Engineer: Which two proteins are we discussing?

Analyst: The target is a DUF2188 domain-containing protein from Microvirga, and the chain shown may be only one domain of it.

Target sequence: MDDYFVIQPIGGLWTVVSSEIIVARCPTLPEAIKAAVQVASRTAAYGRRVQVLVDEPEGGRAIIWDSTRDGYSAA

Starting binder, a 75-residue minibinder: SERERIRRRFREVMGPEKDDNFEEIVRRLRRAGYSERETDRLIESALEAYADAEDPLDEILDFVNFLENNRRRRR

Predicted complex (target, then binder):
């Protein structure tokens, strides 16, 4: 089971979404990234693959953290 | 060009005496495994978030520390 956390601007706030559920709403992108990575890291510690994505203005998504690519020492 | 635009913005916020800090931040993010484009995006996002903070450099360095602590070990 792969989990994705997508950070996108919704209503003027950087919103972290997973499976259509809002996990966090942040006034800045760095805050949203921190929140997403922290949740993703905990999720990845249970052995699931997790990615954190940020929506690009031109319509793509950038992977800024990936549990299989990026280290999380507790796992 | 994009890097130079961001460098100018950093200098406007921090002052010219902090130019070395900008270069160190770039080097740290690159060393952590972020591409040039990702590095630029992250620094710009931090500037947008923290330019009006009481200590913008401290906030940006805290964000960089966070990214380093949660960044990919080689895989």

Engineer: Where does the binder sit, and how are the effects judged?

Analyst: It sits on a target surface formed by the helix from Leu29 to Val37, strand residues such as Trp14, Val54 to Glu56 and Ala62 to Trp65, and the loop from Ser67 to Ala75. The binder uses helices 3 and 4. Its Phe63 and Phe66 lie against the target's helix, and its Arg41 and Arg71 pair with the target's Glu56 and Asp70. The structures and the effects on binding are all computed, the latter from how a structure prediction model rates the interface; nothing here is measured.

Engineer: The first candidate carries S45V on helix 3 and F66Y on helix 4. What do the old residues touch, and what follows?

Analyst: Ser45 rests on the target's Leu29, and Phe66 covers Lys34, Val37 and Gln38. With both edits, the modelled interaction gets weaker, so the starting design remains the current lead. The model doesn't settle on a position for either new side chain. Tyrosine's added hydroxyl may suit the greasy part of this patch less well, but the pair can't be separated.

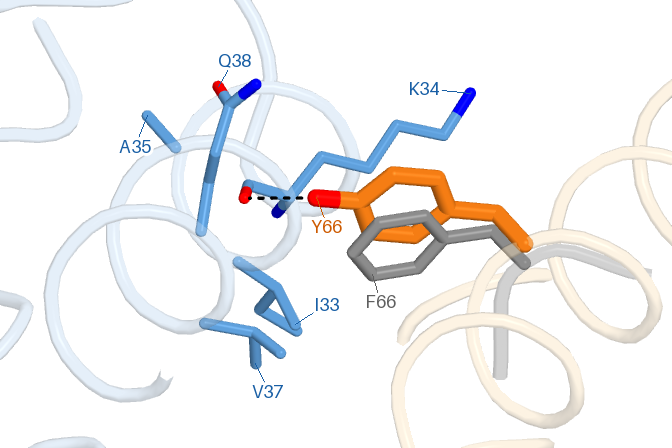
F66Y, with the old side chain in gray, the new one in orange and target residues including Lys34, Val37 and Gln38 in blue. Here and below, any dashes link polar atoms that lie close in one sampled model; the text follows the consensus of the predictions, so the two can differ.

Engineer: The next candidate has F63D and F66T, both on helix 4. What is at stake there?

Analyst: Phe63 packs against the target's Pro30, Ile33 and Lys34, while Phe66 covers Lys34, Val37 and Gln38. The predicted effect is negative, and neither edit is kept. No reliable placement emerges for Asp63 or Thr66. The likely reason is that two small, polar side chains can't replace the greasy surface of two phenylalanines.

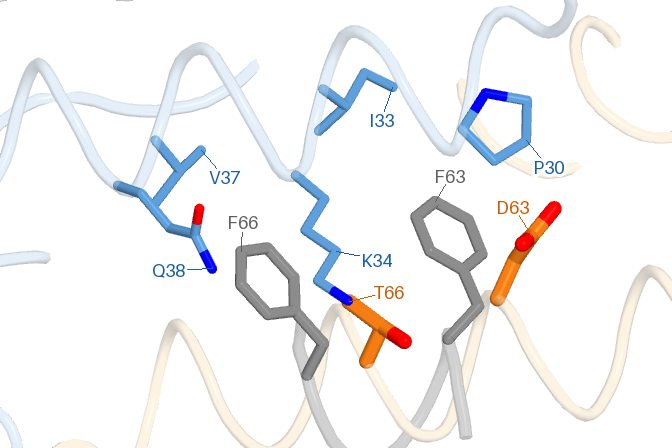
F63D and F66T beside the target's Pro30, Ile33, Lys34, Val37 and Gln38.

Engineer: What about A46Y on helix 3 together with F66W on helix 4?

Analyst: Ala46 only grazes the target's Pro30, and Phe66 has the contacts already described. A predicted loss follows, and the lead is unchanged. The model is unsure where either new ring goes. Both edits add bulk, so crowding is a plausible cause, though which one matters is unknown.

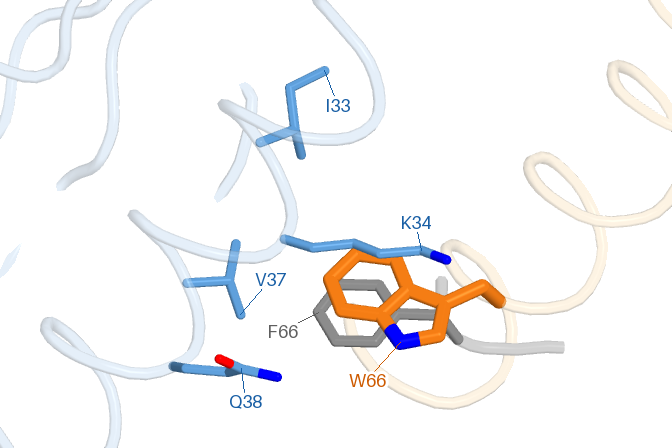
F66W near the target's Ile33, Lys34, Val37 and Gln38.

Engineer: Now a single edit, F63M. Does a flexible greasy chain do the job of the ring?

Analyst: The ring of Phe63 lies on Pro30, Ile33 and Lys34 of the target. With methionine there, the modelled interaction weakens, and Phe63 stays. Met63 has no well-defined pose. Since methionine is also greasy, the loss may come from giving up the flat aromatic face.

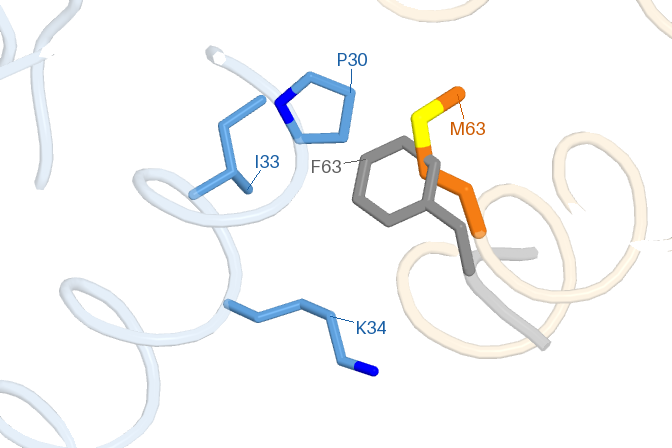
F63M against the target's Pro30, Ile33 and Lys34.

Engineer: E38L swaps a charged residue on helix 3 for a greasy one. What does Glu38 do beforehand?

Analyst: Very little: it just brushes the target's Ile63. The edit brings a large predicted gain, and E38L is carried forward in the new current lead. Leu38 now packs on Ala62 and Ile64, a greasy surface that probably suits leucine better than a charge. Elsewhere, the side chain of Arg71 gains a hydrogen bond to the backbone of Ile64, while Arg41 loses its salt bridge with Glu56.

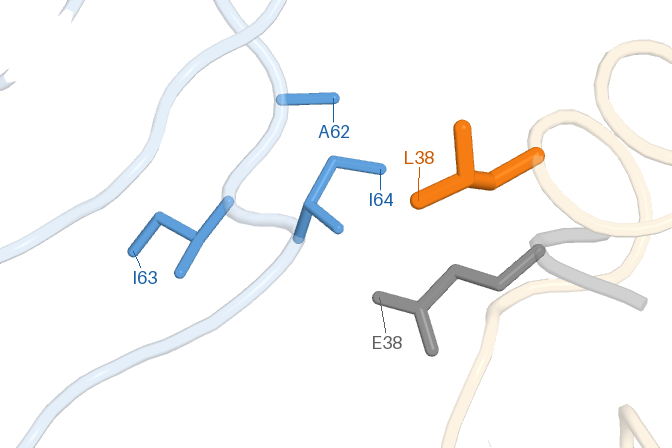
E38L at the target's strand residues Ala62, Ile63 and Ile64.

Engineer: On that lead, the next candidate combines F66Q with R73L, in the loop after helix 4. What do those positions contribute?

Analyst: Phe66 packs on the target's Lys34 and Val37; Arg73 scarcely meets Arg69. The predicted effect is strongly negative, and both edits are dropped. Gln66 keeps only light contact with Ile33 and Lys34, although Leu73 packs on Asp70. The binder's Asn70 also loses its backbone hydrogen bond to Trp65, and Leu38 its packing on Ile64. Trading an aromatic ring for a polar chain is a likely contributor, but the edits aren't tested apart.

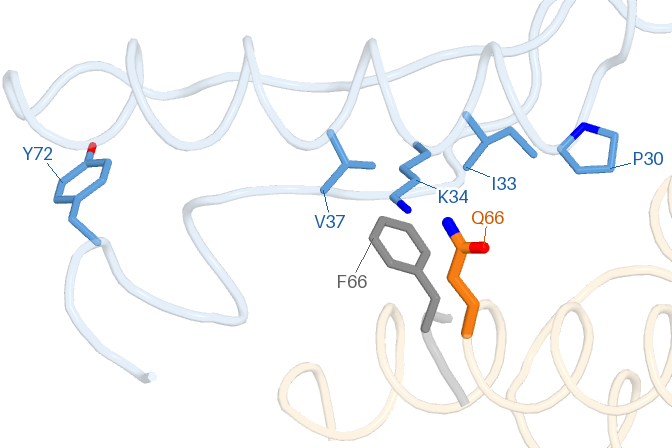
F66Q facing the target's Pro30, Ile33, Lys34, Val37 and Tyr72.

Engineer: F63V keeps position 63 greasy but makes it smaller. What happens?

Analyst: In the current lead, Phe63 packs on the target's Pro30 and Ile33. Valine costs a great deal: the modelled interaction becomes much weaker, and the edit isn't kept. The model can't place Val63 with confidence. Its short side chain probably covers too little of the surface that the ring covers.

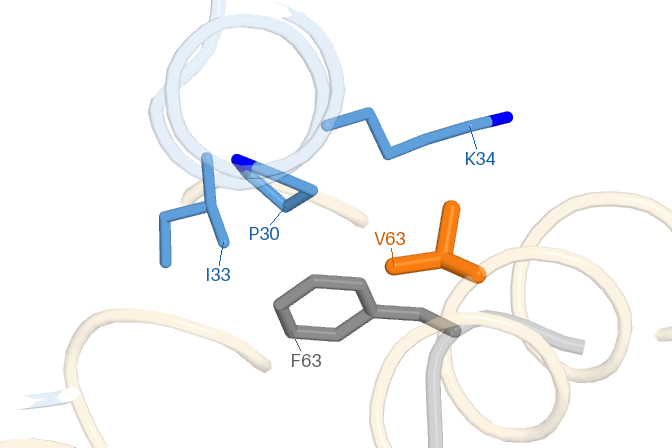
F63V beside the target's Pro30, Ile33 and Lys34.

Engineer: The next candidate goes larger, with F63W on helix 4 and S45I on helix 3. What do they replace?

Analyst: Phe63 holds Pro30 and Ile33 of the target, and Ser45 rests on Leu29. There is a large predicted loss, so the lead stands. Yet the new residues make plenty of contact: Ile45 reaches Leu29, Pro30 and Ile33, and Trp63 reaches Pro30, Ile33 and Lys34. The whole pose shifts, however, and the binder's Tyr34 loses its contacts with Ile64. The added bulk may be what pushes the binder out of place, though the edits can't be told apart.

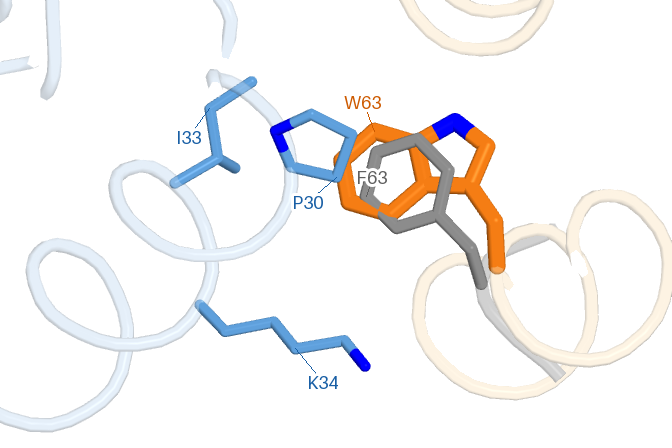
F63W at the target's Pro30, Ile33 and Lys34.

Engineer: And A46E with Y50L, both on helix 3?

Analyst: Both old residues face the target's Pro30, Ala46 lightly and Tyr50 with real packing. The predicted effect is negative by a wide margin, and neither edit goes forward. The new side chains have no dependable positions. Leucine lacks the ring that Tyr50 lays on the proline, and glutamate brings a charge to a greasy spot; either could be responsible.

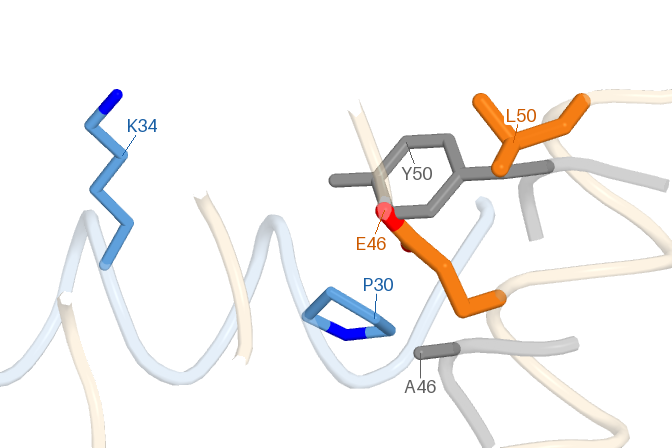
A46E and Y50L near the target's Pro30 and Lys34.

Engineer: R41F removes a charge from the middle of helix 3. What does Arg41 do in the current lead?

Analyst: Its side chain hydrogen-bonds to the backbone of the target's Asp55. Replacing it gives a predicted gain, and R41F joins E38L in the new lead. Phe41 packs on Leu29, Val54 and Pro57. The inference is that a greasy ring gets more from these neighbors than the arginine got from one hydrogen bond.

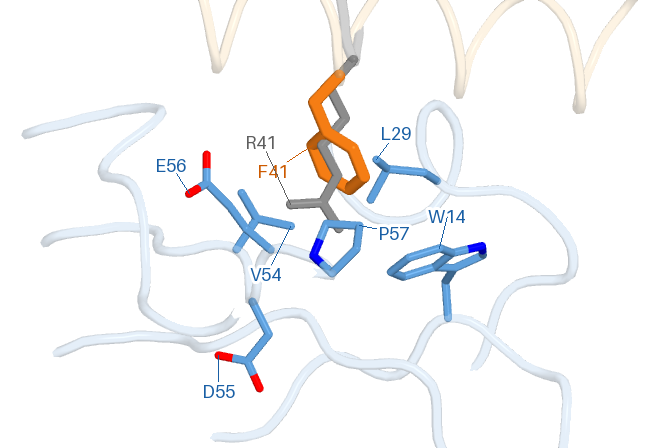
R41F among the target's Trp14, Leu29, Val54, Asp55, Glu56 and Pro57.

Engineer: R71S takes away another arginine, this time on helix 4. Does its charge matter?

Analyst: Arg71 forms a salt bridge with the target's Asp70. Without it, the modelled interaction holds about level, and the lead keeps Arg71. Ser71 touches Ile64, Trp65 and Asp70 only lightly. This salt bridge may therefore add little to the predicted binding.

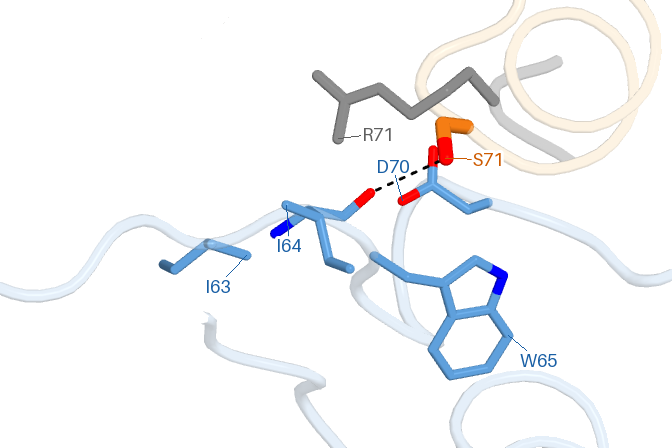
R71S near the target's Ile63, Ile64, Trp65 and Asp70.

Engineer: What do A46K and A49Y, both on helix 3, do together?

Analyst: Ala46 skims the target's Pro30, while Ala49 packs closely on Thr28 and Pro30. The pair makes the modelled interaction much weaker, and both alanines stay. Neither Lys46 nor Tyr49 gets a trustworthy position. Larger side chains may not fit where the helix runs close to the target, but the share of each edit is unknown.

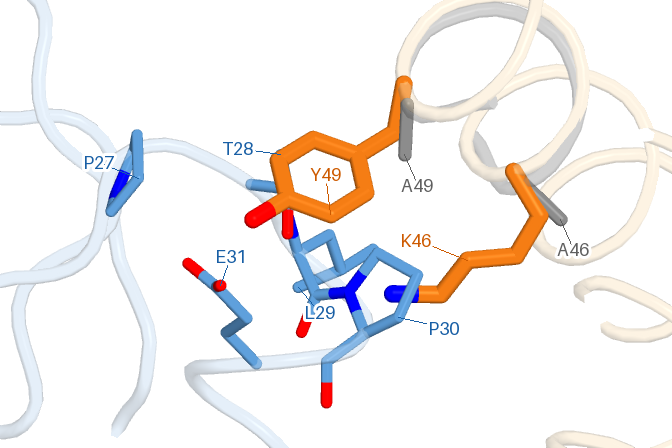
A49Y and A46K, laid onto the earlier design's pose, near the target's Pro27, Thr28, Leu29, Pro30 and Glu31.

Engineer: R73Y puts a ring in the loop after helix 4. What is there to lose?

Analyst: Not much, as Arg73 hardly meets the target's Arg69. No real change is predicted, so the edit isn't adopted. Tyr73 finds no lasting contact with the target. The neighboring Arg74 does begin to pack on Arg69, and its side chain hydrogen-bonds to the backbone of Thr68, but the prediction doesn't rise with these contacts.

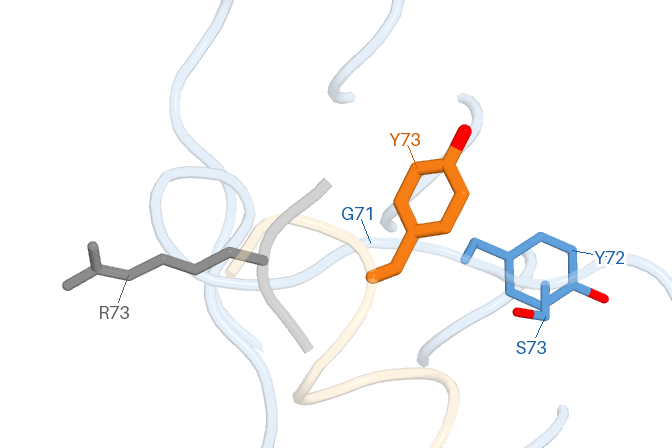
R73Y, with the old binder laid onto the new pose, near the target's Gly71, Tyr72 and Ser73.

Engineer: A49R tests position 49 alone. Can an arginine find a partner there?

Analyst: Ala49 packs on the target's Thr28 and Pro30. Arg49 keeps both contacts and adds a salt bridge with Glu31, yet a large predicted loss results, and Ala49 stays. The contacts alone don't explain this. One possibility is that the long side chain costs more in fit than the new charge pair returns.

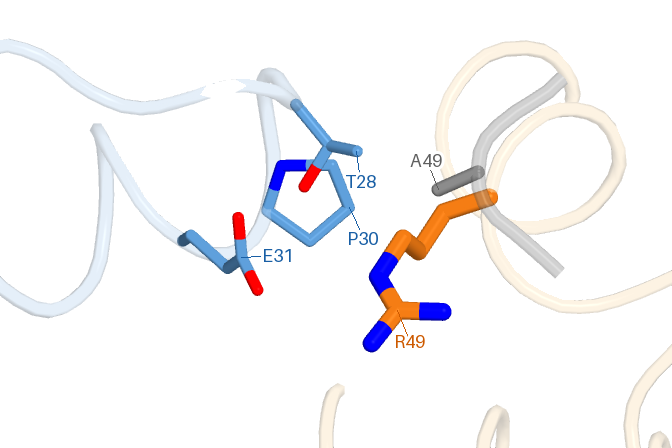
A49R beside the target's Thr28, Pro30 and Glu31.

Engineer: F41L revisits an edit already in the lead. Is any greasy residue enough at position 41?

Analyst: Phe41 packs on the target's Leu29, Val54 and Pro57. With leucine, the modelled interaction weakens, and Phe41 is retained. Leu41 holds on to Leu29 alone, and the binder's Leu38 loses its packing on Ile64. The smaller side chain probably spans too little of the pocket.

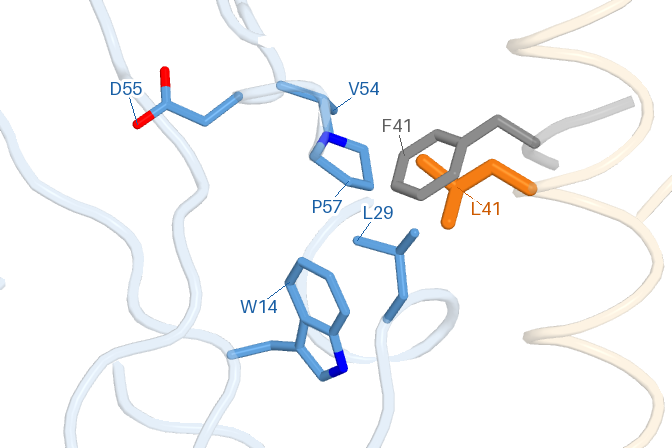
F41L among the target's Trp14, Leu29, Val54, Asp55 and Pro57.

Engineer: The next candidate pairs L42F on helix 3 with N69R on helix 4. What do Leu42 and Asn69 touch?

Analyst: Only the fringes: Leu42 brushes the target's Ile33, and Asn69 brushes Ser73. Together the edits give a predicted gain, and both are carried forward. Phe42 packs on Ile33 and Ile64. Arg69 packs on Ala75, and its side chain hydrogen-bonds to that residue's backbone. Some contacts go, including Phe41 on Val54 and Leu38 on Ile64. Greater reach at both positions may outweigh them, but the gain can't be divided between the edits.

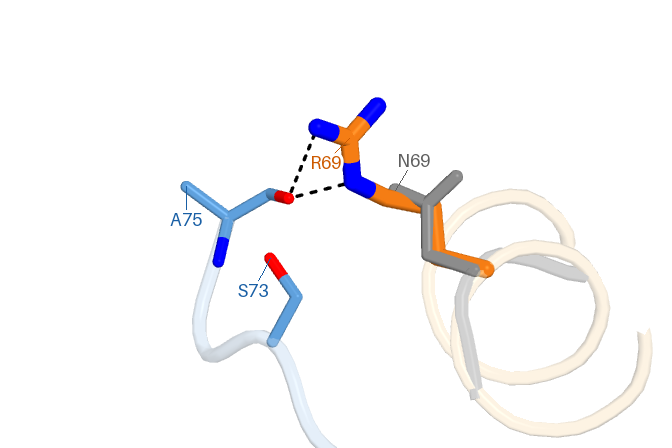
N69R near the target's Ser73 and Ala75.

Engineer: N21D lies on helix 2. Does it meet the target at all?

Analyst: Asn21 has no steady contact with the target, and neither does Asp21. The predicted effect is essentially nil, so Asn21 stays. That fits a position away from the interface.

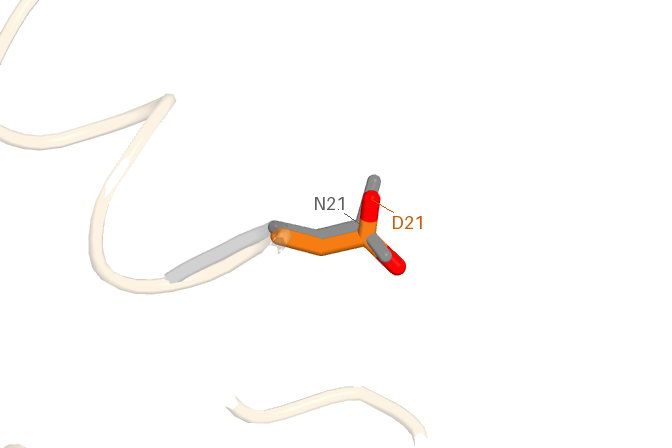
N21D on the binder's helix 2, where no target residue is close enough to be drawn.

Engineer: Which design stands as the overall best?

Analyst: The one with E38L, R41F, L42F and N69R, which shows a large predicted gain over the start.

Final sequence: SERERIRRRFREVMGPEKDDNFEEIVRRLRRAGYSERLTDFFIESALEAYADAEDPLDEILDFVNFLERNRRRRR

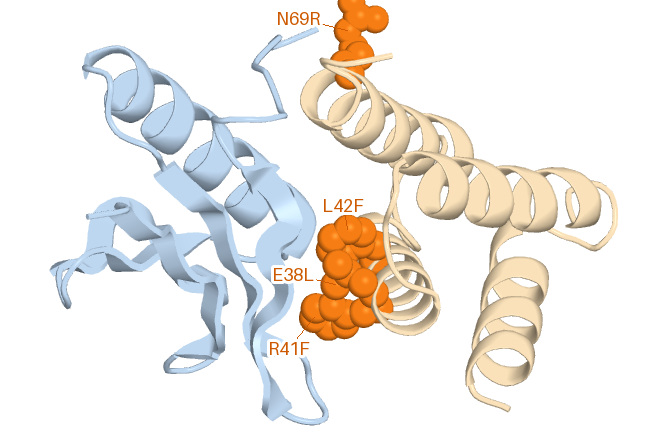
The whole final complex, with the target in pale blue, the binder in pale orange and the side chains that differ from the start as orange spheres.

Engineer: What does this target want from a binder?

Analyst: The predictions favor a greasy face on helix 3. Position 38 favors leucine over glutamate, against Ala62 in the final model. Position 41 favors phenylalanine over both arginine and leucine, against Trp14, Leu29 and Pro57. Phenylalanine at 42 looks useful against Ile33 and Ile64, but it is tested only alongside N69R, whose arginine reaches Ala75.

On helix 4, the predictions favor keeping Phe63 on Pro30 and Ile33: methionine and valine each do worse alone, and aspartate and tryptophan do worse in pairs. Phe66, over Lys34, Val37 and Tyr72, also looks worth keeping, though every replacement comes with a second edit.

Engineer: And what should a designer avoid?

Analyst: Bulk where helix 3 runs close to Thr28 and Pro30. Arginine at 49 is strongly unfavorable by itself, even with a salt bridge, and tyrosine there fares badly in a pair. Changes at 45, 46 and 50 also accompany losses, but always with another edit, so that advice is tentative. Position 71 tolerates serine and 73 tolerates tyrosine, without benefit. The broader lesson is that a new contact isn't a gain in itself: the predictions favor side chains that match the greasy surface and leave the binder's pose intact.